# Side-chain changes in a minibinder designed against HxlR

HxlR is a bacterial transcriptional activator of the helix-turn-helix type. The site considered here combines a helical surface, bearing several basic side chains, with neighbouring strands and a proline-rich loop. The binder is a 75-residue miniprotein that faces this site with its own strands and loops.

Target sequence: MNSNCNILEFKNKEYACTFEITIDLIGGKWKPLIIWHLGTKGTQRFNELKKLIPKITQKMLTQQLRELESDDLVNRKVYPQVPPKVEYSLTDLGKSLMPILSMMCKWGEDYYELITL

Starting binder sequence: MIDKLLEILGEYLGDNPKVIEKVSDKYLIVLIDGKEYRVYFVEAEVLVFFEGKLKLEMDYDSEEDEIDPRVTLYN

All structures and binding outcomes described here come from computational prediction, and none has been measured.

In the starting model, binder residues Y40, V42, L47 and F49 gather around P84 in the target's proline-rich loop. The binder's E43 and A44 meet the target's F46, while its E45, E57, D59 and E63 pair with basic target residues. Each step alters the best design so far and is compared with it. Changes always refer to binder positions.

## 1. Y40V and R70Q

The Y40V/R70Q variant is built from the starting design and is predicted to be by far the weaker binder. Y40, in the third strand, had rested against the target's P83 and P84, and loop residue R70 had lain against the target's R66 despite their like charges. The variant cannot be placed reliably on the target. Aromatic rings stack well with proline, so the smaller valine may cost more than is gained by removing a repulsion, although the two effects cannot be separated.

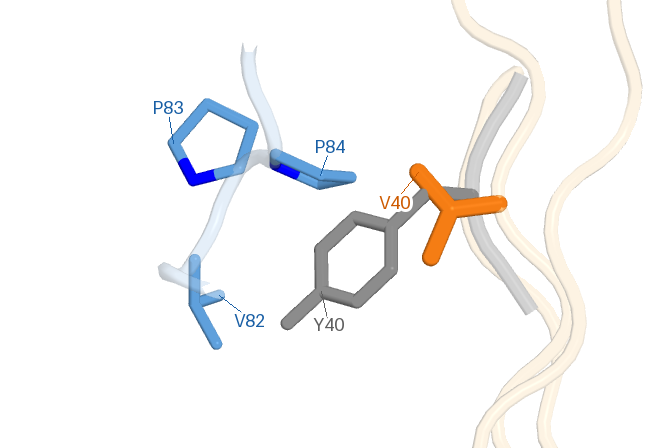
Y40V beside target residues V82, P83 and P84, with the old side chain in gray, the new one in orange and the target's residues in blue. The close-ups each come from a single predicted structure, whose polar contacts are dashed; the text counts only contacts that most of the models share.

## 2. E43H and D61T

If E43H and D61T are applied, predicted binding goes down sharply. Loop residue E43 had nestled against the target's R45, F46 and N47, forming a salt bridge with R45 and hydrogen bonds to the backbone of the other two. D61, in the fifth strand, only grazed the target's Q58 and K59. No dependable complex emerges, and the loss of the well-connected carboxylate at 43 is the likelier cause.

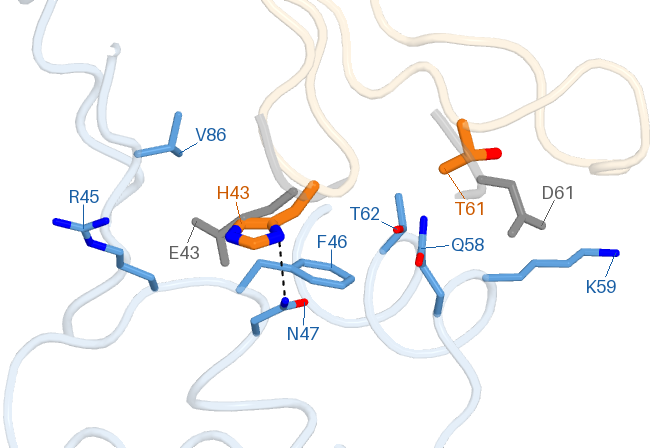
E43H and D61T with target residues R45, F46, N47, Q58, K59, T62 and V86.

## 3. L54Y

Following L54Y, predicted binding is essentially unaltered. Leucine and tyrosine both lie against the target's V78 from the binder's fifth strand. The position appears to have room for a ring but to gain nothing from it, and the starting design is retained.

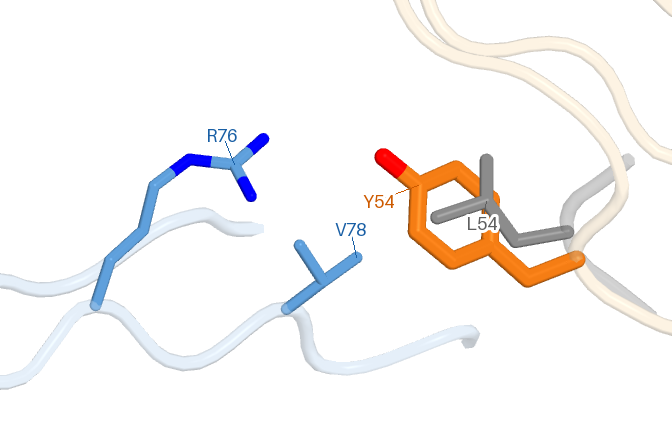
L54Y with target residues R76 and V78.

## 4. I8V and K18R

In the I8V/K18R variant, predicted recognition of the target is improved over the starting design. Position 8 is in the first helix and position 18 in the first strand, and neither makes a lasting contact with the target before or after these conservative changes. The contacts therefore do not explain the gain. Both changes are carried forward in the best design so far.

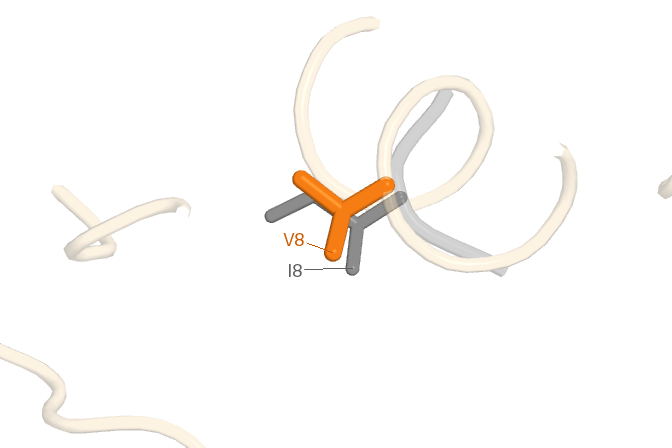
I8V, with no target residue close enough to be drawn.

## 5. L54A and D59N

Built from the step 4 design, the L54A/D59N variant is modelled as much the weaker binder. L54 had covered the target's V78, while D59, in the same strand, had leaned on the target's T62 and formed a salt bridge with its R66. Alanine offers less nonpolar surface and asparagine has no charge. Either loss could explain why the binder no longer finds a convincing position.

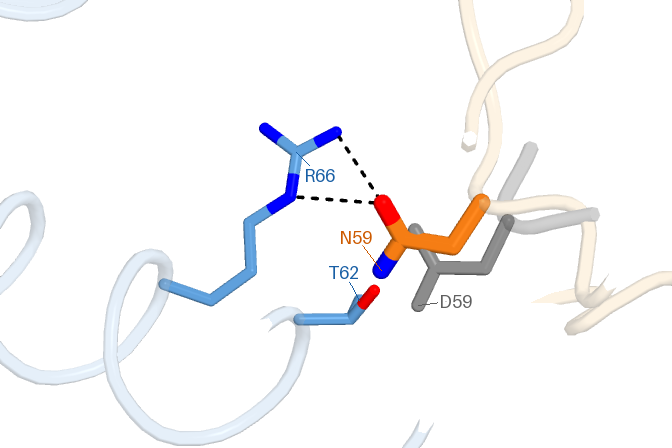
D59N with target residues T62 and R66.

## 6. D59M

If D59M is applied, binding is expected to go down. Methionine lies against the target's T62 and R66 but cannot reproduce the salt bridge. New contacts appear elsewhere, with the binder's E45 reaching the target's V86 and its L47 reaching V78 and V86. The added packing apparently does not make up for the lost charge, and the aspartate stays.

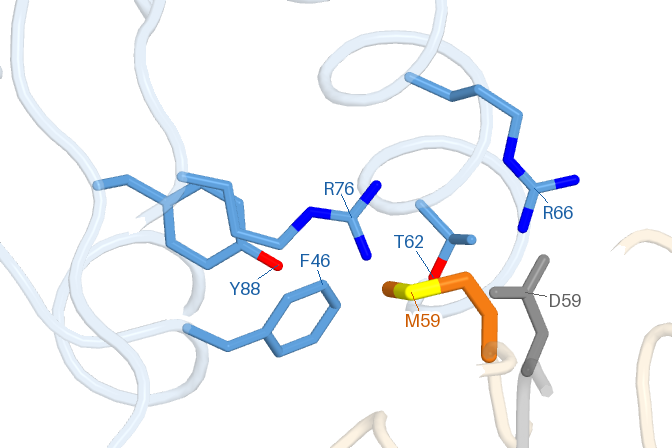
D59M with target residues F46, T62, R66, R76 and Y88.

## 7. F49K and D59N

Following F49K and D59N, predicted binding is greatly reduced. F49, in the fourth strand, had set its ring against the target's P80 and P84, a nonpolar surface poorly suited to lysine. D59N again removes the charge facing the target's R66. The prediction yields no trustworthy pose, and since D59N is never tested alone, its share of the loss is unknown.

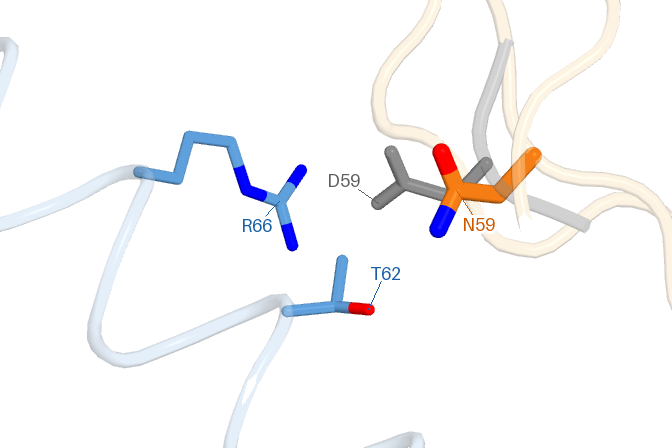
D59N with target residues T62 and R66, the variant being laid onto the earlier design's pose.

## 8. V42Y and E43N

In the V42Y/E43N variant, predicted recognition is far poorer than in the best design so far, and the binder's placement is uncertain. V42, in the third strand, had touched the target's P84, where a tyrosine might be crowded. Asparagine at 43 is neutral and shorter than glutamate, so it probably cannot preserve the bonds to the target's R45, F46 and N47.

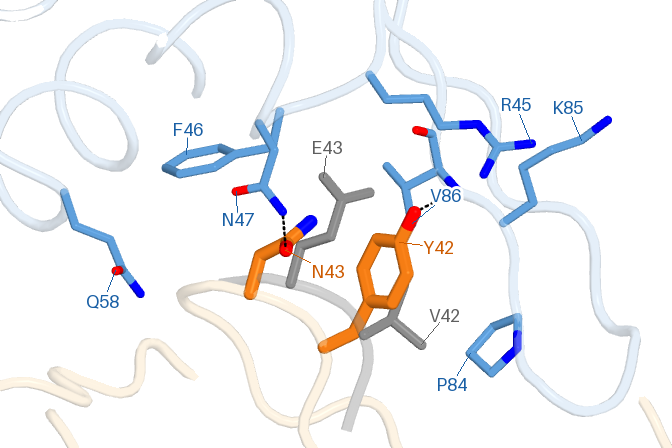
V42Y and E43N with target residues R45, F46, N47, Q58, P84, K85 and V86.

## 9. L54F and D61A

The L54F/D61A variant, also built from the step 4 design, is predicted to be the weaker binder by a wide margin. L54 had contacted the target's V78, and D61 had merely brushed its Q58. The absence of a reliable complex is hard to explain from these contacts, since tyrosine is tolerated at 54. Alanine at 61 may disturb the binder's local conformation, but no variant isolates it.

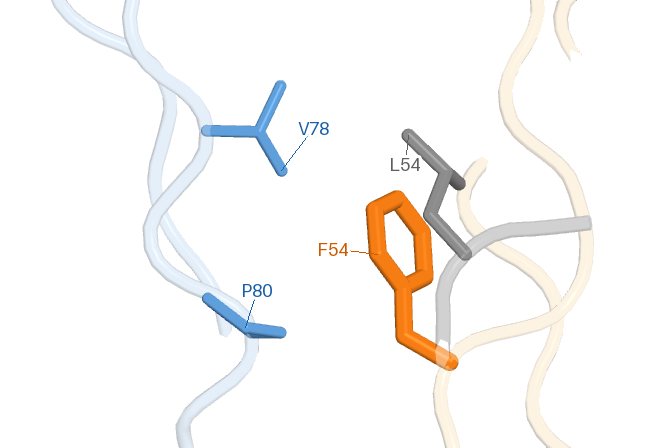
L54F with target residues V78 and P80.

## 10. E43Y

If E43Y alone is applied, computed binding falls steeply and no well-defined pose remains. Glutamate can accept hydrogen bonds from the backbone of the target's F46 and N47 while sitting beside the positive R45, an arrangement that a bulky, neutral ring is unlikely to match. This single change shows that position 43 is sensitive in its own right, consistent with steps 2 and 8.

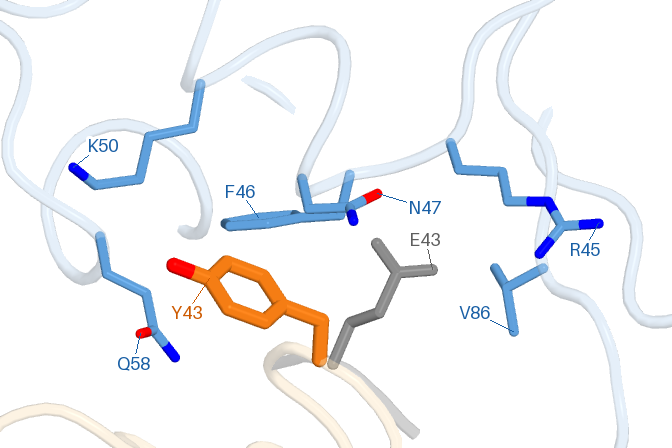
E43Y with target residues R45, F46, N47, K50, Q58 and V86.

## 11. E45R and E63Q

Following E45R and E63Q, modelled binding is severely reduced. The binder's E45, in the fourth strand, had formed a salt bridge with the target's R76 and a hydrogen bond with its Y88. Loop residue E63 had paired with the target's K50. Reversing one charge and neutralizing the other plausibly spoils the match to this basic surface, and the model cannot settle on a complex.

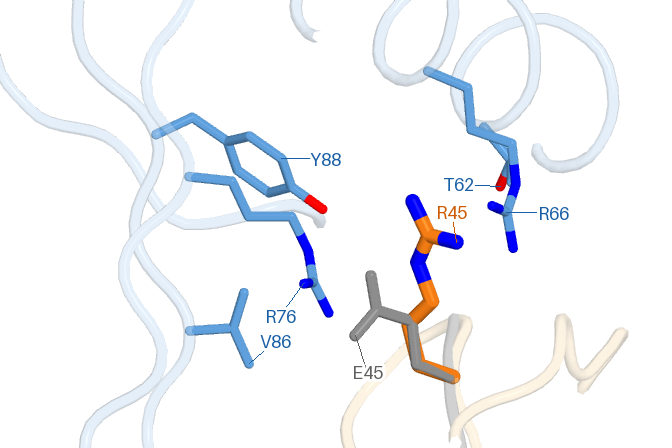
E45R with target residues T62, R66, R76, V86 and Y88.

## 12. D61N and D68L

In the D61N/D68L variant, predicted recognition is improved over the best design so far. D61 had just reached the target's Q58, and asparagine lightly touches both Q58 and K59. Loop position 68, previously without a persistent contact, now brings leucine to the edge of the target's K59, and the binder's E63 comes to rest against Q58.

Neither aspartate had formed a salt bridge, so their charges may be dispensable, and leucine could suit the hydrocarbon stem of a lysine. These contacts are slight and neither change can be credited alone. Both are carried forward.

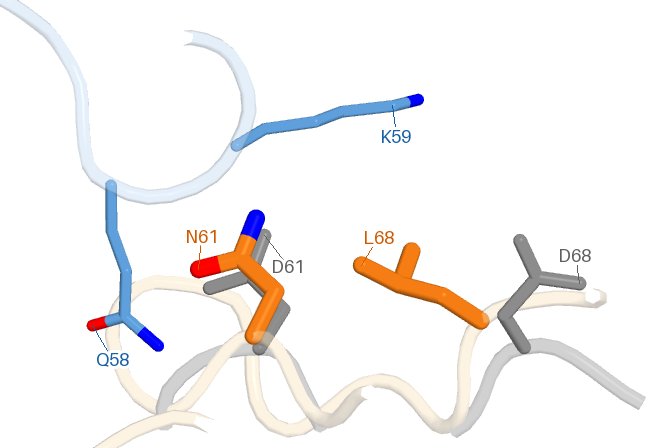
D61N and D68L with target residues Q58 and K59.

## 13. L73F

The L73F variant is built from the step 12 design and is predicted to be neither stronger nor weaker. Neither side chain at this seventh-strand position engages the target consistently. Elsewhere, the binder's L68 settles against the target's K59, while its E43 loses packing with R45. The change is not kept.

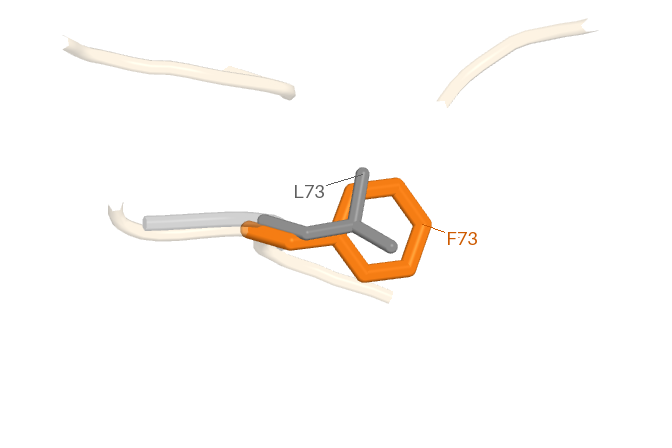
L73F, with no target residue near enough to be shown.

## 14. Y40K and A44G

If Y40K and A44G are applied, expected binding drops heavily, leaving no credible pose. Y40 had stacked against the target's P84, and loop residue A44 had fitted against its F46 and Q58. Lysine replaces the ring with a flexible, charged chain, while glycine removes a methyl group and may loosen the loop. As in step 1, the loss of Y40 is suspect but is not isolated.

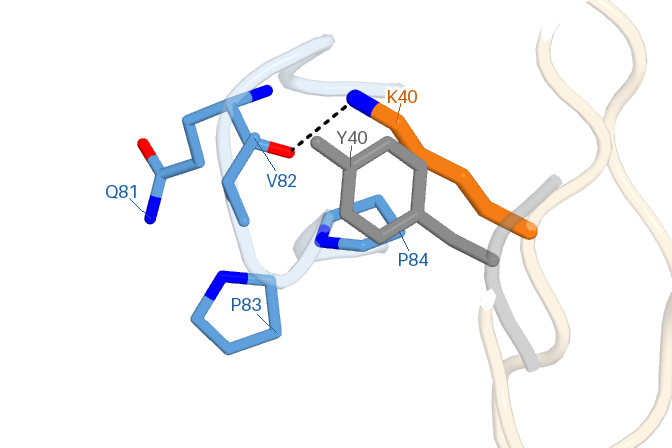
Y40K with target residues Q81, V82, P83 and P84.

## 15. A44M and E63L

Following A44M and E63L, predicted binding is strongly reduced, and the binder cannot be positioned with any certainty. Methionine may be too large for the space that alanine occupied beside the target's F46 and Q58. E63 had also lain against Q58, and leucine cannot keep its salt bridge with the target's K50.

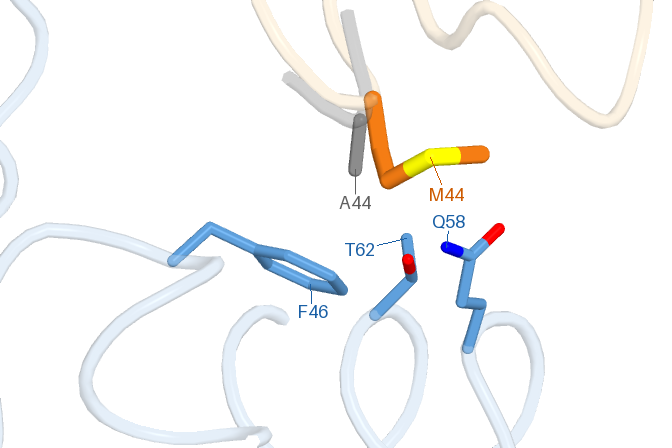
A44M with target residues F46, Q58 and T62.

## 16. D59G

In the D59G variant, predicted recognition is far poorer than in the best design so far. In that design D59 rests against the target's T62, whereas glycine makes no stable contact and is also a poor strand former. The loss exceeds that seen with methionine in an earlier background, suggesting that position 59 needs a side chain that reaches the target, preferably an acidic one.

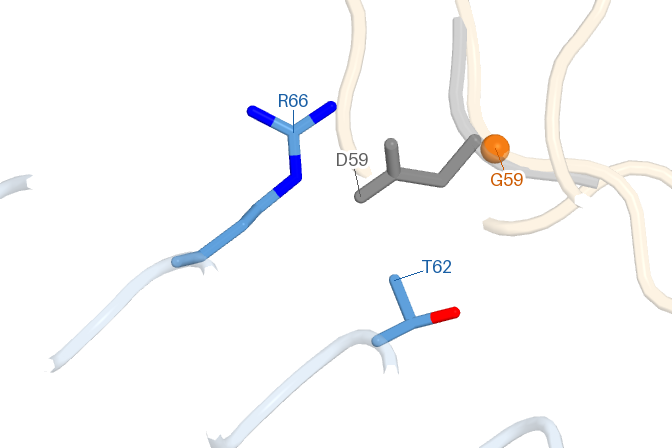
D59G with target residues T62 and R66.

## 17. A44E and E63V

Built from the step 12 design, the A44E/E63V variant is computed to be a far weaker binder, with no reliable placement. Glutamate brings bulk and charge to the spot where alanine met the target's F46 and Q58. Valine at 63 gives up the pairing with the target's K50. As in step 15, either change could be responsible.

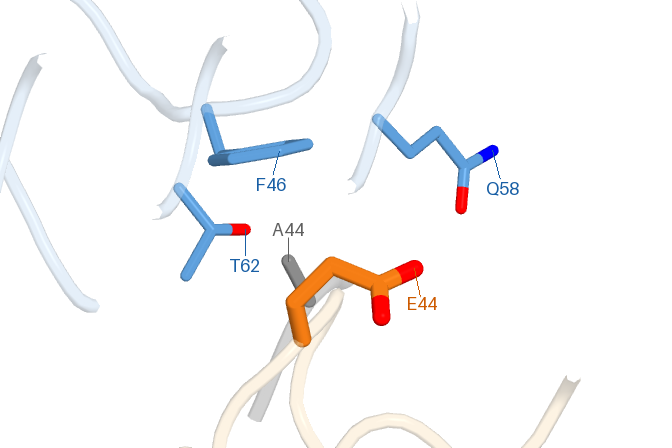
A44E with target residues F46, Q58 and T62.

## 18. E57D

If E57D is applied, predicted binding goes up. This fifth-strand residue keeps its salt bridge with the target's R76 using a side chain one carbon shorter. The binder's L47 gains contact with the target's V86, and its E66 and L68 engage the target's K59 through a salt bridge and packing, respectively. The binder's V42 loses contact with the target's P84. The shorter link may seat the binder slightly differently, and the change is kept.

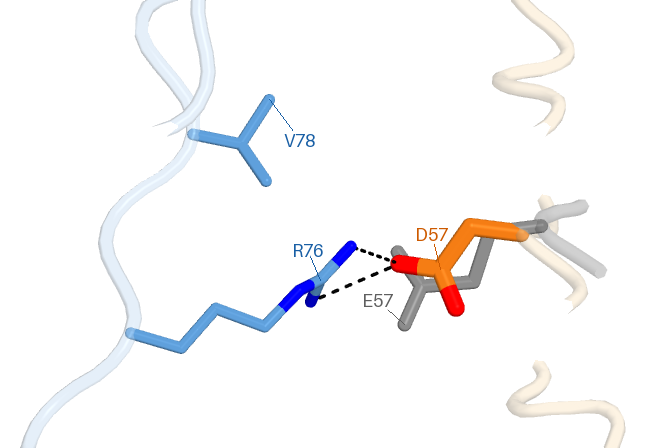
E57D with target residues R76 and V78.

## The final design

The best design overall carries I8V, K18R, E57D, D61N and D68L. It is predicted to bind far better than the starting design, and its interface is modelled with confidence.

Final binder sequence: MIDKLLEVLGEYLGDNPRVIEKVSDKYLIVLIDGKEYRVYFVEAEVLVFFEGKLKLDMDYNSEEDEILPRVTLYN

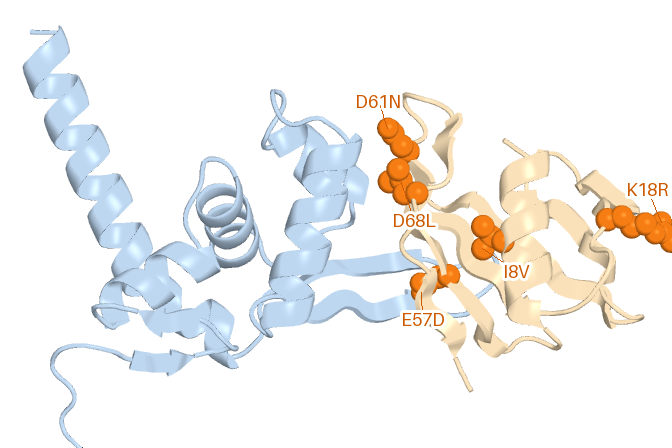
The whole final complex, with the target in pale blue, the binder in pale orange and the side chains that differ from the start as orange spheres.

## What HxlR wants from a binder

The predictions favor acidic side chains placed to meet specific polar groups. The clearest cases, supported by single changes, are the binder's E43 at the backbone of the target's F46 and N47, D59 beside the target's T62 and R66, and aspartate in preference to glutamate at 57, facing the target's R76. In the final model, the binder's E45 also bonds to the target's R66, R76 and Y88, its E63 to K50 and Q58, and its E66 to K59. The binder's Y60 backbone and S62 add hydrogen bonds to the target's Q58, and its Y74 adds one to R76.

Nonpolar contacts complete the interface. The favored design keeps aromatic Y40 and F49 against the target's prolines, L47 against its P84 and V86, and a small alanine at 44 beside its F46. The evidence for positions 40, 44 and 49 comes only from paired changes, and 47 is untested. Leucine or tyrosine serves at 54, opposite the target's V78, and neutral residues are accommodated at 61 and 68 as N61 and L68.

The predictions disfavor replacing E43 or D59 and, less certainly, removing the charges at 45 and 63, putting lysine against the prolines or resizing residue 44. Extra packing is not expected to compensate for giving up a well-placed carboxylate.